Student: How does an antibody grip a helical surface where hydrophobic patches lie among both acidic and basic side chains? The target is the core-binding domain of the tyrosine recombinase EUBREC_2677 from Agathobacter rectalis.

Target: NNLQTHISSYLEYCLAQKRLDEKTIKAYRIDLIQFYNEISISDPCKIASYDLEKYIEKMHLKYKPKSVRRKIASIKAFFHYLE

Starting Fv: VH: EVKLVESEGGLVQPGSSMKFSCTASGFIYRFDEMAWVRQVPGKGLEWVANIDQVYGLADYLDSLKSRFIISRDNAKNILYLQMSSLKSEDTATYYCARLLMFQNFLYWGQGTTLTVSS VL: DIVMTQSQKFMSTSVGDRVSVTCKASQNILKELAWYQQKPGQSPKALIYSASKRDSGVPDRFTGSGSGTDFTLTINNVQSEDLAYFCQQWDDDSITFGGGTKLEIK

Computed backbone of the complex, before any changes:
Amino acid sequence: NNLQTHISSYLEYCLAQKRLDEKTIKAYRIDLIQFYNEISISDPCKIASYDLEKYIEKMHLKYKPKSVRRKIASIKAFFHYLE
Amino acid sequence: EVKLVESEGGLVQPGSSMKFSCTASGFIYRFDEMAWVRQVPGKGLEWVANIDQVYGLADYLDSLKSRFIISRDNAKNILYLQMSSLKSEDTATYYCARLLMFQNFLYWGQGTTLTVSS
Amino acid sequence: DIVMTQSQKFMSTSVGDRVSVTCKASQNILKELAWYQQKPGQSPKALIYSASKRDSGVPDRFTGSGSGTDFTLTINNVQSEDLAYFCQQWDDDSITFGGGTKLEIK
Repeated sequence: NNLQTHISSYLEYCLAQKRLDEKTIKAYRIDLIQFYNEISISDPCKIASYDLEKYIEKMHLKYKPKSVRRKIASIKAFFHYLE
Repeated sequence: EVKLVESEGGLVQPGSSMKFSCTASGFIYRFDEMAWVRQVPGKGLEWVANIDQVYGLADYLDSLKSRFIISRDNAKNILYLQMSSLKSEDTATYYCARLLMFQNFLYWGQGTTLTVSS
Repeated sequence: DIVMTQSQKFMSTSVGDRVSVTCKASQNILKELAWYQQKPGQSPKALIYSASKRDSGVPDRFTGSGSGTDFTLTINNVQSEDLAYFCQQWDDDSITFGGGTKLEIK
């Protein structure tokens, strides 16, 4: 799974950079794994804005707005890393 | 393949302490977590504690937090559960488990039985 | 905590039957649910993750479905074994399990 491999690489990158504390890396891991489990697209290059908007709508079904904002930040940081 | 083997269980009196160990053989992805789950007769499965392997951050079932300590020896690849002030309701089969982060399911050890009785 | 309810503790069935084991979450959990099988005297074994994805080596007679609050494990061609099935949810704060459903094979 291409998305899975990129998430693993990103988490290793975050750890190696030593700029983030352990709780932040754990939060990123939780948020990105939830994203991985909910999105059906395995190639991150094929994930469009529409797919992310749909995911965000789903997150509001389970999580409070503060938690959704944090999860969006985790996803944005991940996609920025991929650029 | 990862194999998880728990230390031998036992029969202890209320108020006693006990420590379980779990030896893992094989490769464990370092972002997976390790966990203890217990199966209480008649009441089913109960998550006890988990610990991340990178920084050793632990989470506990709130009701057990004051009496149970999860820890890990990374050099020996051993997971521990230290239990103190044991009560009859702690009687259960205790499973060492690996939480696979991407699949969000548990790979379970053999289990070990603790009986707390006078 | 999110409470997982398996309302049927026991279900009677026969070899070859199709049976559905249900699990209800106390709040929306999307598809963040796993199913386990436990044979008497053995540790649980993973069957299904993300509500509907079979673990490697799991026969296709096991099918998971549902999202939100209501989930089903469908077992086709029930085998002659006395087995229990448990659901599990995962969220940011906790892991909780259903109470289990035991099949009694006639």

Tutor: It has to cover the patches while accommodating the charges. All structures and outcomes here are computed, so real binding may differ. H: and L: mark the heavy and light chains, each numbered sequentially; unprefixed residues belong to the target.

Student: What does H:R30G/L:I29P do? H:Arg30 forms a salt bridge with Glu12, and L:Ile29 rests against Lys62.

Tutor: The pair is predicted to be strongly deleterious, with no reliable pose. Glycine cannot make that bridge and proline may distort the loop, so either could be responsible.

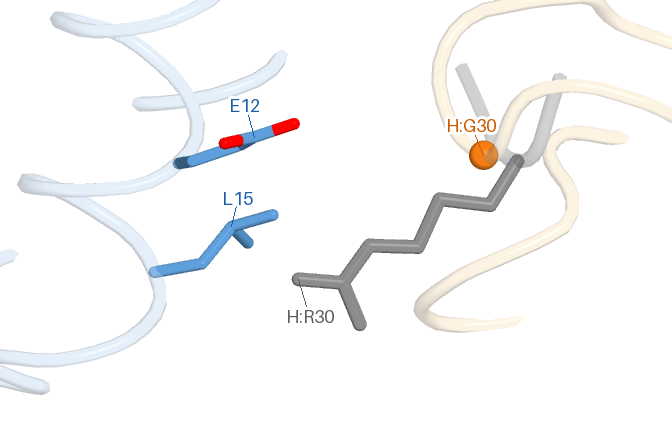
H:R30G near Glu12 and Leu15, with old side chains gray, new ones orange and target residues blue. Here and below, any dashes link polar atoms that lie close in one sampled model; the text follows the consensus of the predictions, so the two can differ.

Student: And H:V54I/H:L106F? H:Val54 touches Leu15, while H:Leu106 has no lasting target contact.

Tutor: This candidate is predicted to be beneficial and becomes the running best. H:Ile54 still meets Leu15, H:Phe106 makes no steady contact, and H:Phe31 gains a backbone hydrogen bond to Arg29. Isoleucine may cover Leu15 better, though phenylalanine could help indirectly.

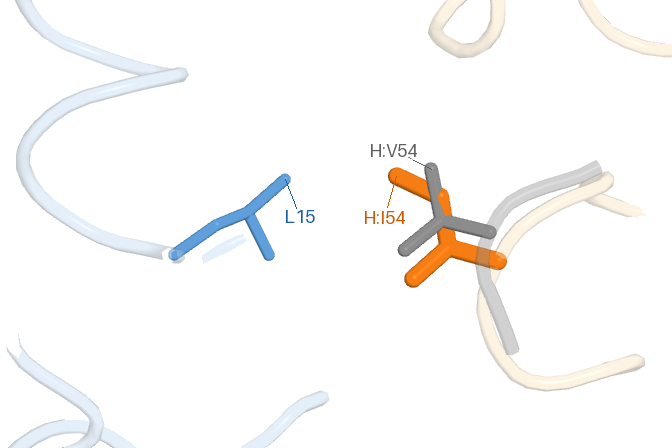
H:V54I beside Leu15.

Student: What about H:Y29R/H:D59W/L:L30Y? H:Tyr29 hydrogen-bonds to Ser8, H:Asp59 pairs with Lys26, and L:Leu30 lies against Glu38, Lys58, Leu61 and Lys62.

Tutor: Together they are predicted to be highly deleterious. No trustworthy complex emerges, perhaps because Lys26 loses its acidic partner or the larger side chains crowd the interface.

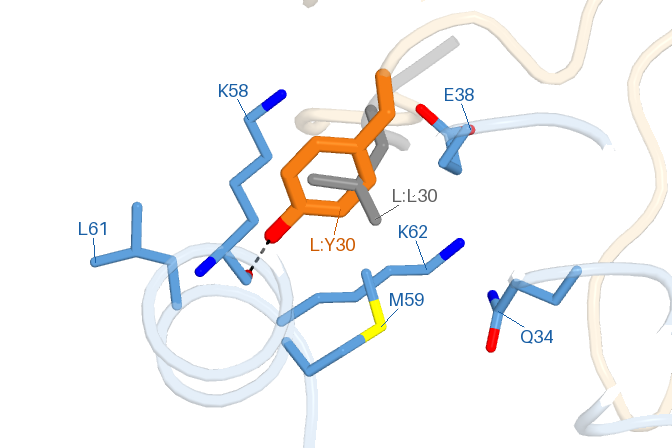
L:L30Y among Glu38, Lys58, Leu61 and Lys62.

Student: How does H:F31W/H:Y55H/L:L30M fare? H:Phe31 covers Leu11, Glu12, Leu15 and Arg29, H:Tyr55 touches Leu15 and Glu22, and L:Leu30 sits as before.

Tutor: It is predicted to be beneficial, making it the running best. H:Trp31 trades Arg29 for Ile25 and hydrogen-bonds to Glu12. H:His55 keeps only Glu22, and L:Met30 releases Leu61. Indole's broad face and NH group plausibly suit this mixed patch, but the credit cannot be separated.

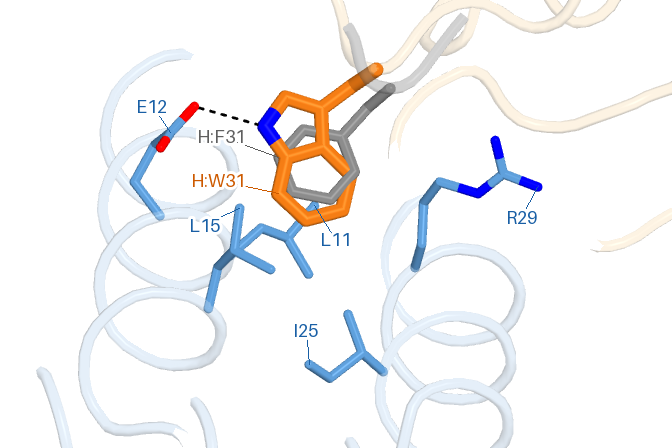
H:F31W with Leu11, Glu12, Leu15, Ile25 and Arg29.

Student: Consider H:L57Y/H:N104G. H:Leu57 lies along Glu22, Lys23 and Lys26; H:Asn104 grazes Ile33 and Asn37.

Tutor: The effect is predicted to be severely deleterious, leaving the pose uncertain. Tyrosine may be too bulky there, or glycine may loosen CDR-H3.

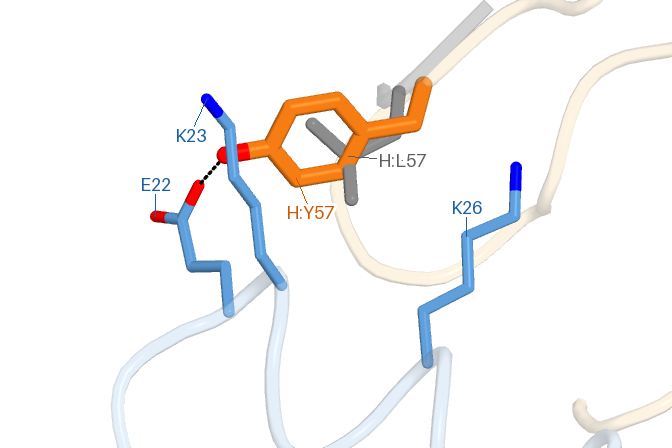
H:L57Y near Glu22, Lys23 and Lys26.

Student: What of H:I54V/L:K31W? H:Ile54 touches Leu15. L:Lys31, close to the like-charged Lys58, leans on Glu38 and hydrogen-bonds to it through the backbone.

Tutor: These mutations are predicted to be strongly deleterious, without a dependable pose. Valine was accommodated initially, so suspicion falls on tryptophan, which adds bulk and removes a positive charge near Glu38.

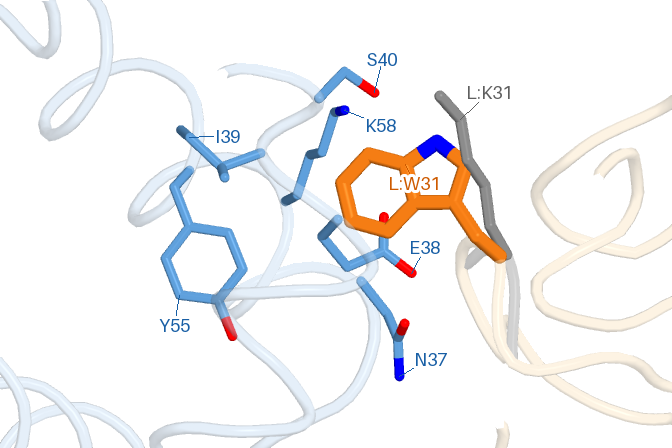
L:K31W overlaid on the earlier pose, near Asn37, Glu38 and Lys58.

Student: And H:F102L/L:W90H/L:D92A? H:Phe102 nestles among Gln4, Ile7, Ile33 and Tyr36, with a backbone hydrogen bond to Asn37. L:Trp90 touches Gln34, and L:Asp92 bridges to Arg70 and Lys71 near the acidic Asp31.

Tutor: That combination is predicted to be very deleterious, and its placement is unresolved. Shrinking both aromatics while removing salt bridges probably sacrifices too much.

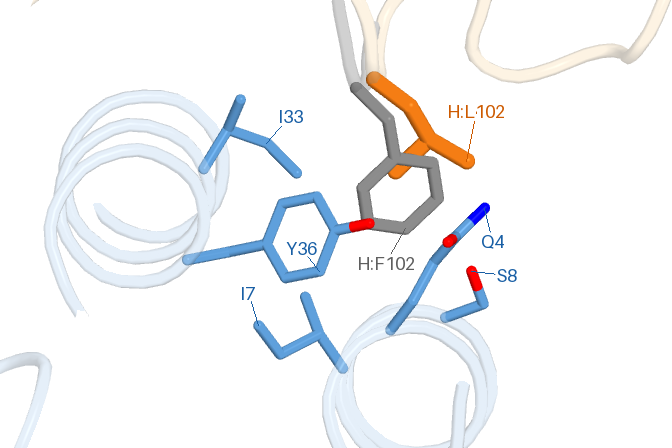
H:F102L among Gln4, Ile7, Ile33 and Tyr36.

Student: Take H:W31F/H:N104L. H:Trp31 spans Leu11, Glu12, Leu15 and Ile25, while H:Asn104 skims Ile33 and Asn37.

Tutor: Both together are predicted to be markedly deleterious, with no credible pose. Phenylalanine gives up the indole hydrogen bond but fitted earlier, so leucine replacing a polar residue may contribute.

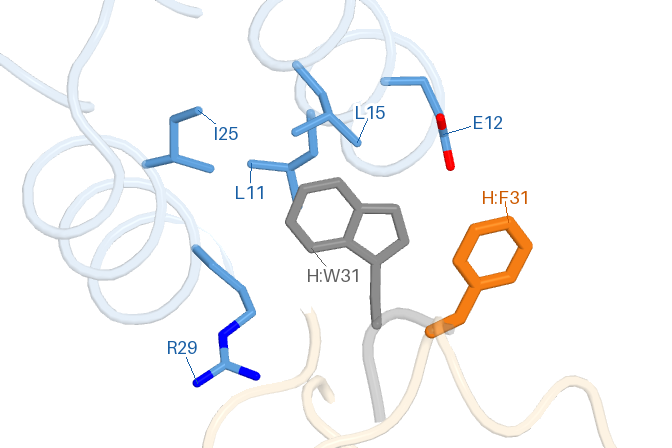
H:W31F overlaid on the earlier pose, near Leu11, Glu12, Leu15 and Ile25.

Student: What happens with H:F102Y/H:N104Y/L:D91A? The heavy-chain residues share Ile33, and L:Asp91 brushes Lys62 and Tyr63.

Tutor: The candidate is predicted to be strongly deleterious and finds no settled position. The tyrosines might crowd the surface around Ile33, although the lost charge could also matter.

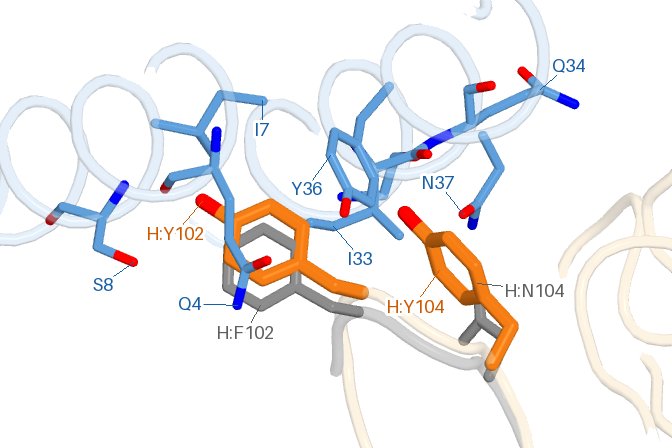
H:F102Y/H:N104Y overlaid on the earlier pose, near Ile7, Ile33, Tyr36 and Asn37.

Student: And H:F102L/L:D92G, changing the ring against Ile7 and Tyr36 and the acid facing Arg70 and Lys71?

Tutor: This is predicted to be heavily deleterious, again lacking a reliable pose. Leucine may underfill the ring's space, while glycine forfeits the salt bridges.

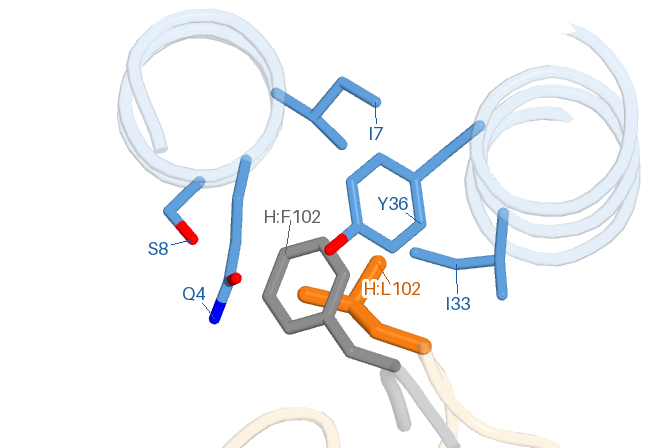
H:F102L overlaid on the earlier pose, near Ile7, Ile33 and Tyr36.

Student: How about H:R30H/H:F102L, altering Glu12's salt-bridge partner and that same ring?

Tutor: The result is predicted to be highly deleterious, with no convincing complex. Histidine is shorter than arginine and mostly uncharged, which could compound poorer packing by leucine.

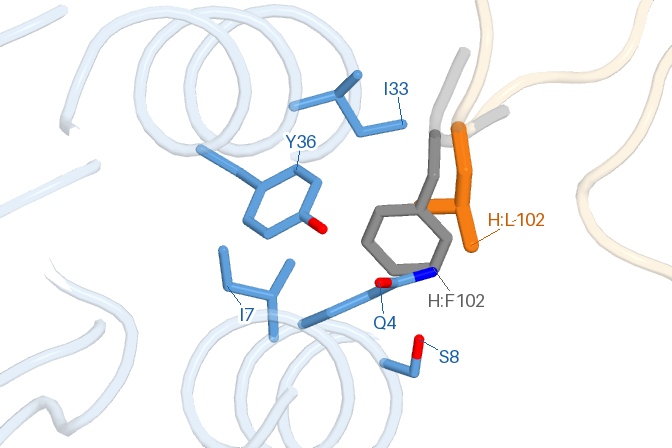
H:F102L beside Gln4, Ile7, Ile33 and Tyr36.

Student: What does H:W31F/L:M30L/L:D92E give? H:Trp31 hydrogen-bonds to Glu12, L:Met30 touches Glu38, Lys58 and Lys62, and L:Asp92 pairs with Arg70 and Lys71.

Tutor: It is predicted to be strongly deleterious, though a pose persists. H:Phe31 regains Arg29 but loses Ile25 and the Glu12 hydrogen bond. L:Glu92 keeps the bridges and reaches Ile30, L:Leu30 shifts to Lys58 and Met59, and L:Lys31 leaves Glu38. Perhaps the longer acid displaces the light chain while the smaller ring weakens packing.

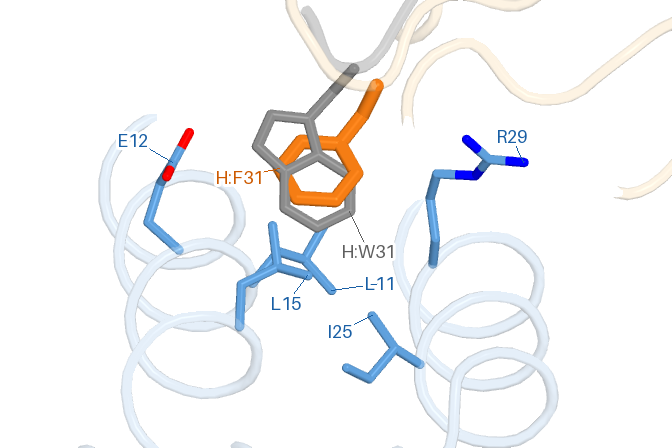
H:W31F with Leu11, Glu12, Leu15, Ile25 and Arg29.

Student: And H:Y29N/L:D92G, replacing the partner of Ser8 and that of Arg70 and Lys71?

Tutor: These are predicted to be neutral, so the running best stays. H:Asn29 only grazes Gln4, and L:Gly92 skims Ile30 and Gln34. H:Trp31 loses Ile25 and its Glu12 hydrogen bond, but H:Asp52 gains a salt bridge to Arg29. That bridge and relief from Asp31 repulsion may compensate. The tolerance of glycine also implicates H:F102L in their earlier pairing.

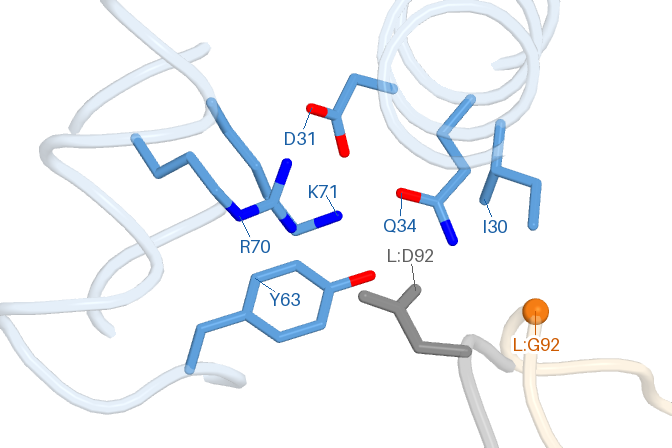
L:D92G near Asp31, Gln34, Arg70 and Lys71.

Student: What about H:R30N/H:E33D/H:F102L? H:Arg30 pairs with Glu12, H:Glu33 touches and pairs with Arg29, and H:Phe102 sits against Ile7 and Tyr36.

Tutor: The set is predicted to be severely deleterious, with no dependable pose. Aspartate preserves its charge, so losing the arginine or the ring seems the likelier cause.

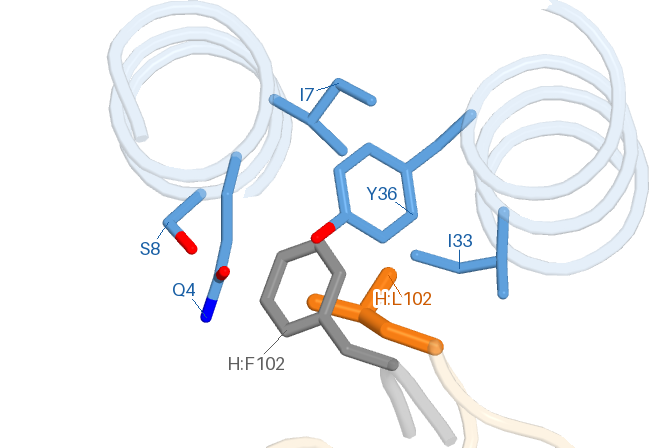
H:F102L overlaid on the earlier pose, near Gln4, Ile7, Ile33 and Tyr36.

Student: And H:E33D/L:M30L? H:Glu33 bridges to Arg29, and L:Met30 meets Glu38, Lys58 and Lys62.

Tutor: This pair is predicted to be beneficial and is carried forward. H:Asp33 keeps the salt bridge, and L:Leu30 recovers Leu61. A shorter acid may be easier to hold in place, and branched leucine may fit better. Both appeared in deleterious candidates, so accompanying mutations seem to matter.

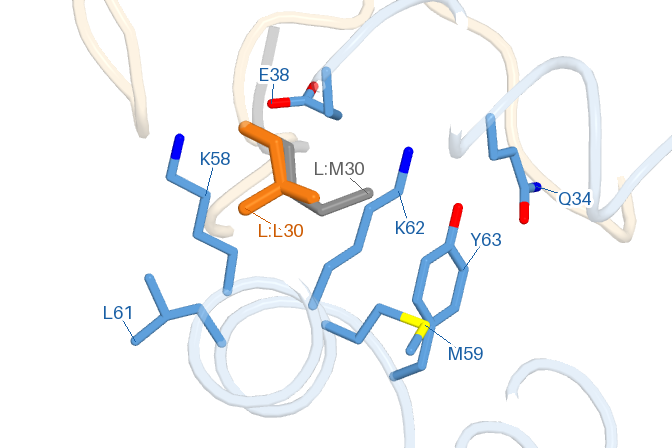
L:M30L among Glu38, Lys58, Leu61, Lys62 and Tyr63.

Student: Which design is best overall?

Tutor: That last one, predicted to be far better than the start. It carries H:F31W/H:E33D/H:V54I/H:Y55H/H:L106F, with the original light chain restored.

Final Fv: VH: EVKLVESEGGLVQPGSSMKFSCTASGFIYRWDDMAWVRQVPGKGLEWVANIDQIHGLADYLDSLKSRFIISRDNAKNILYLQMSSLKSEDTATYYCARLLMFQNFFYWGQGTTLTVSS VL: DIVMTQSQKFMSTSVGDRVSVTCKASQNILKELAWYQQKPGQSPKALIYSASKRDSGVPDRFTGSGSGTDFTLTINNVQSEDLAYFCQQWDDDSITFGGGTKLEIK

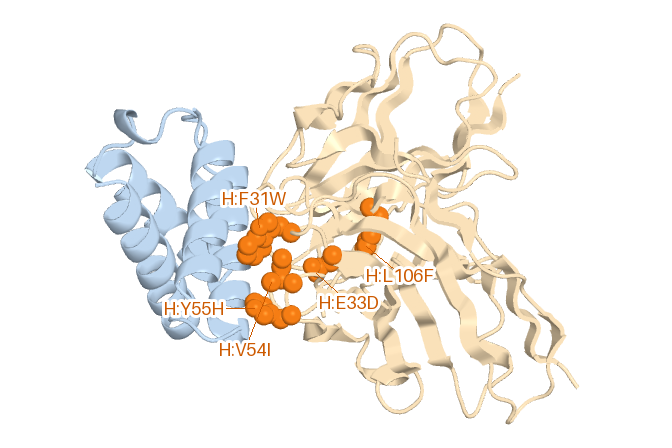
The whole final complex, with the target pale blue, the binder pale orange and side chains differing from the start as orange spheres.

Student: So what does this target want?

Tutor: The predictions favor H:Trp31 and H:Ile54 over the Leu15 patch, H:Phe102 against Ile7, Ile33 and Tyr36, and aliphatic L:Leu30 beside Leu61. Around these, they favor complementary charges: H:Arg30 for Glu12, H:Asp33 for Arg29, H:Asp59 for Lys26 and L:Lys31 near Glu38. H:Tyr29 and L:Asp92 appear more negotiable.

They argue against replacing H:Phe102, H:Arg30 or H:Asn104, and against bulky aromatics at H:57, H:59, L:30 or L:31. Since mutations always came in groups, each single-position preference remains an inference.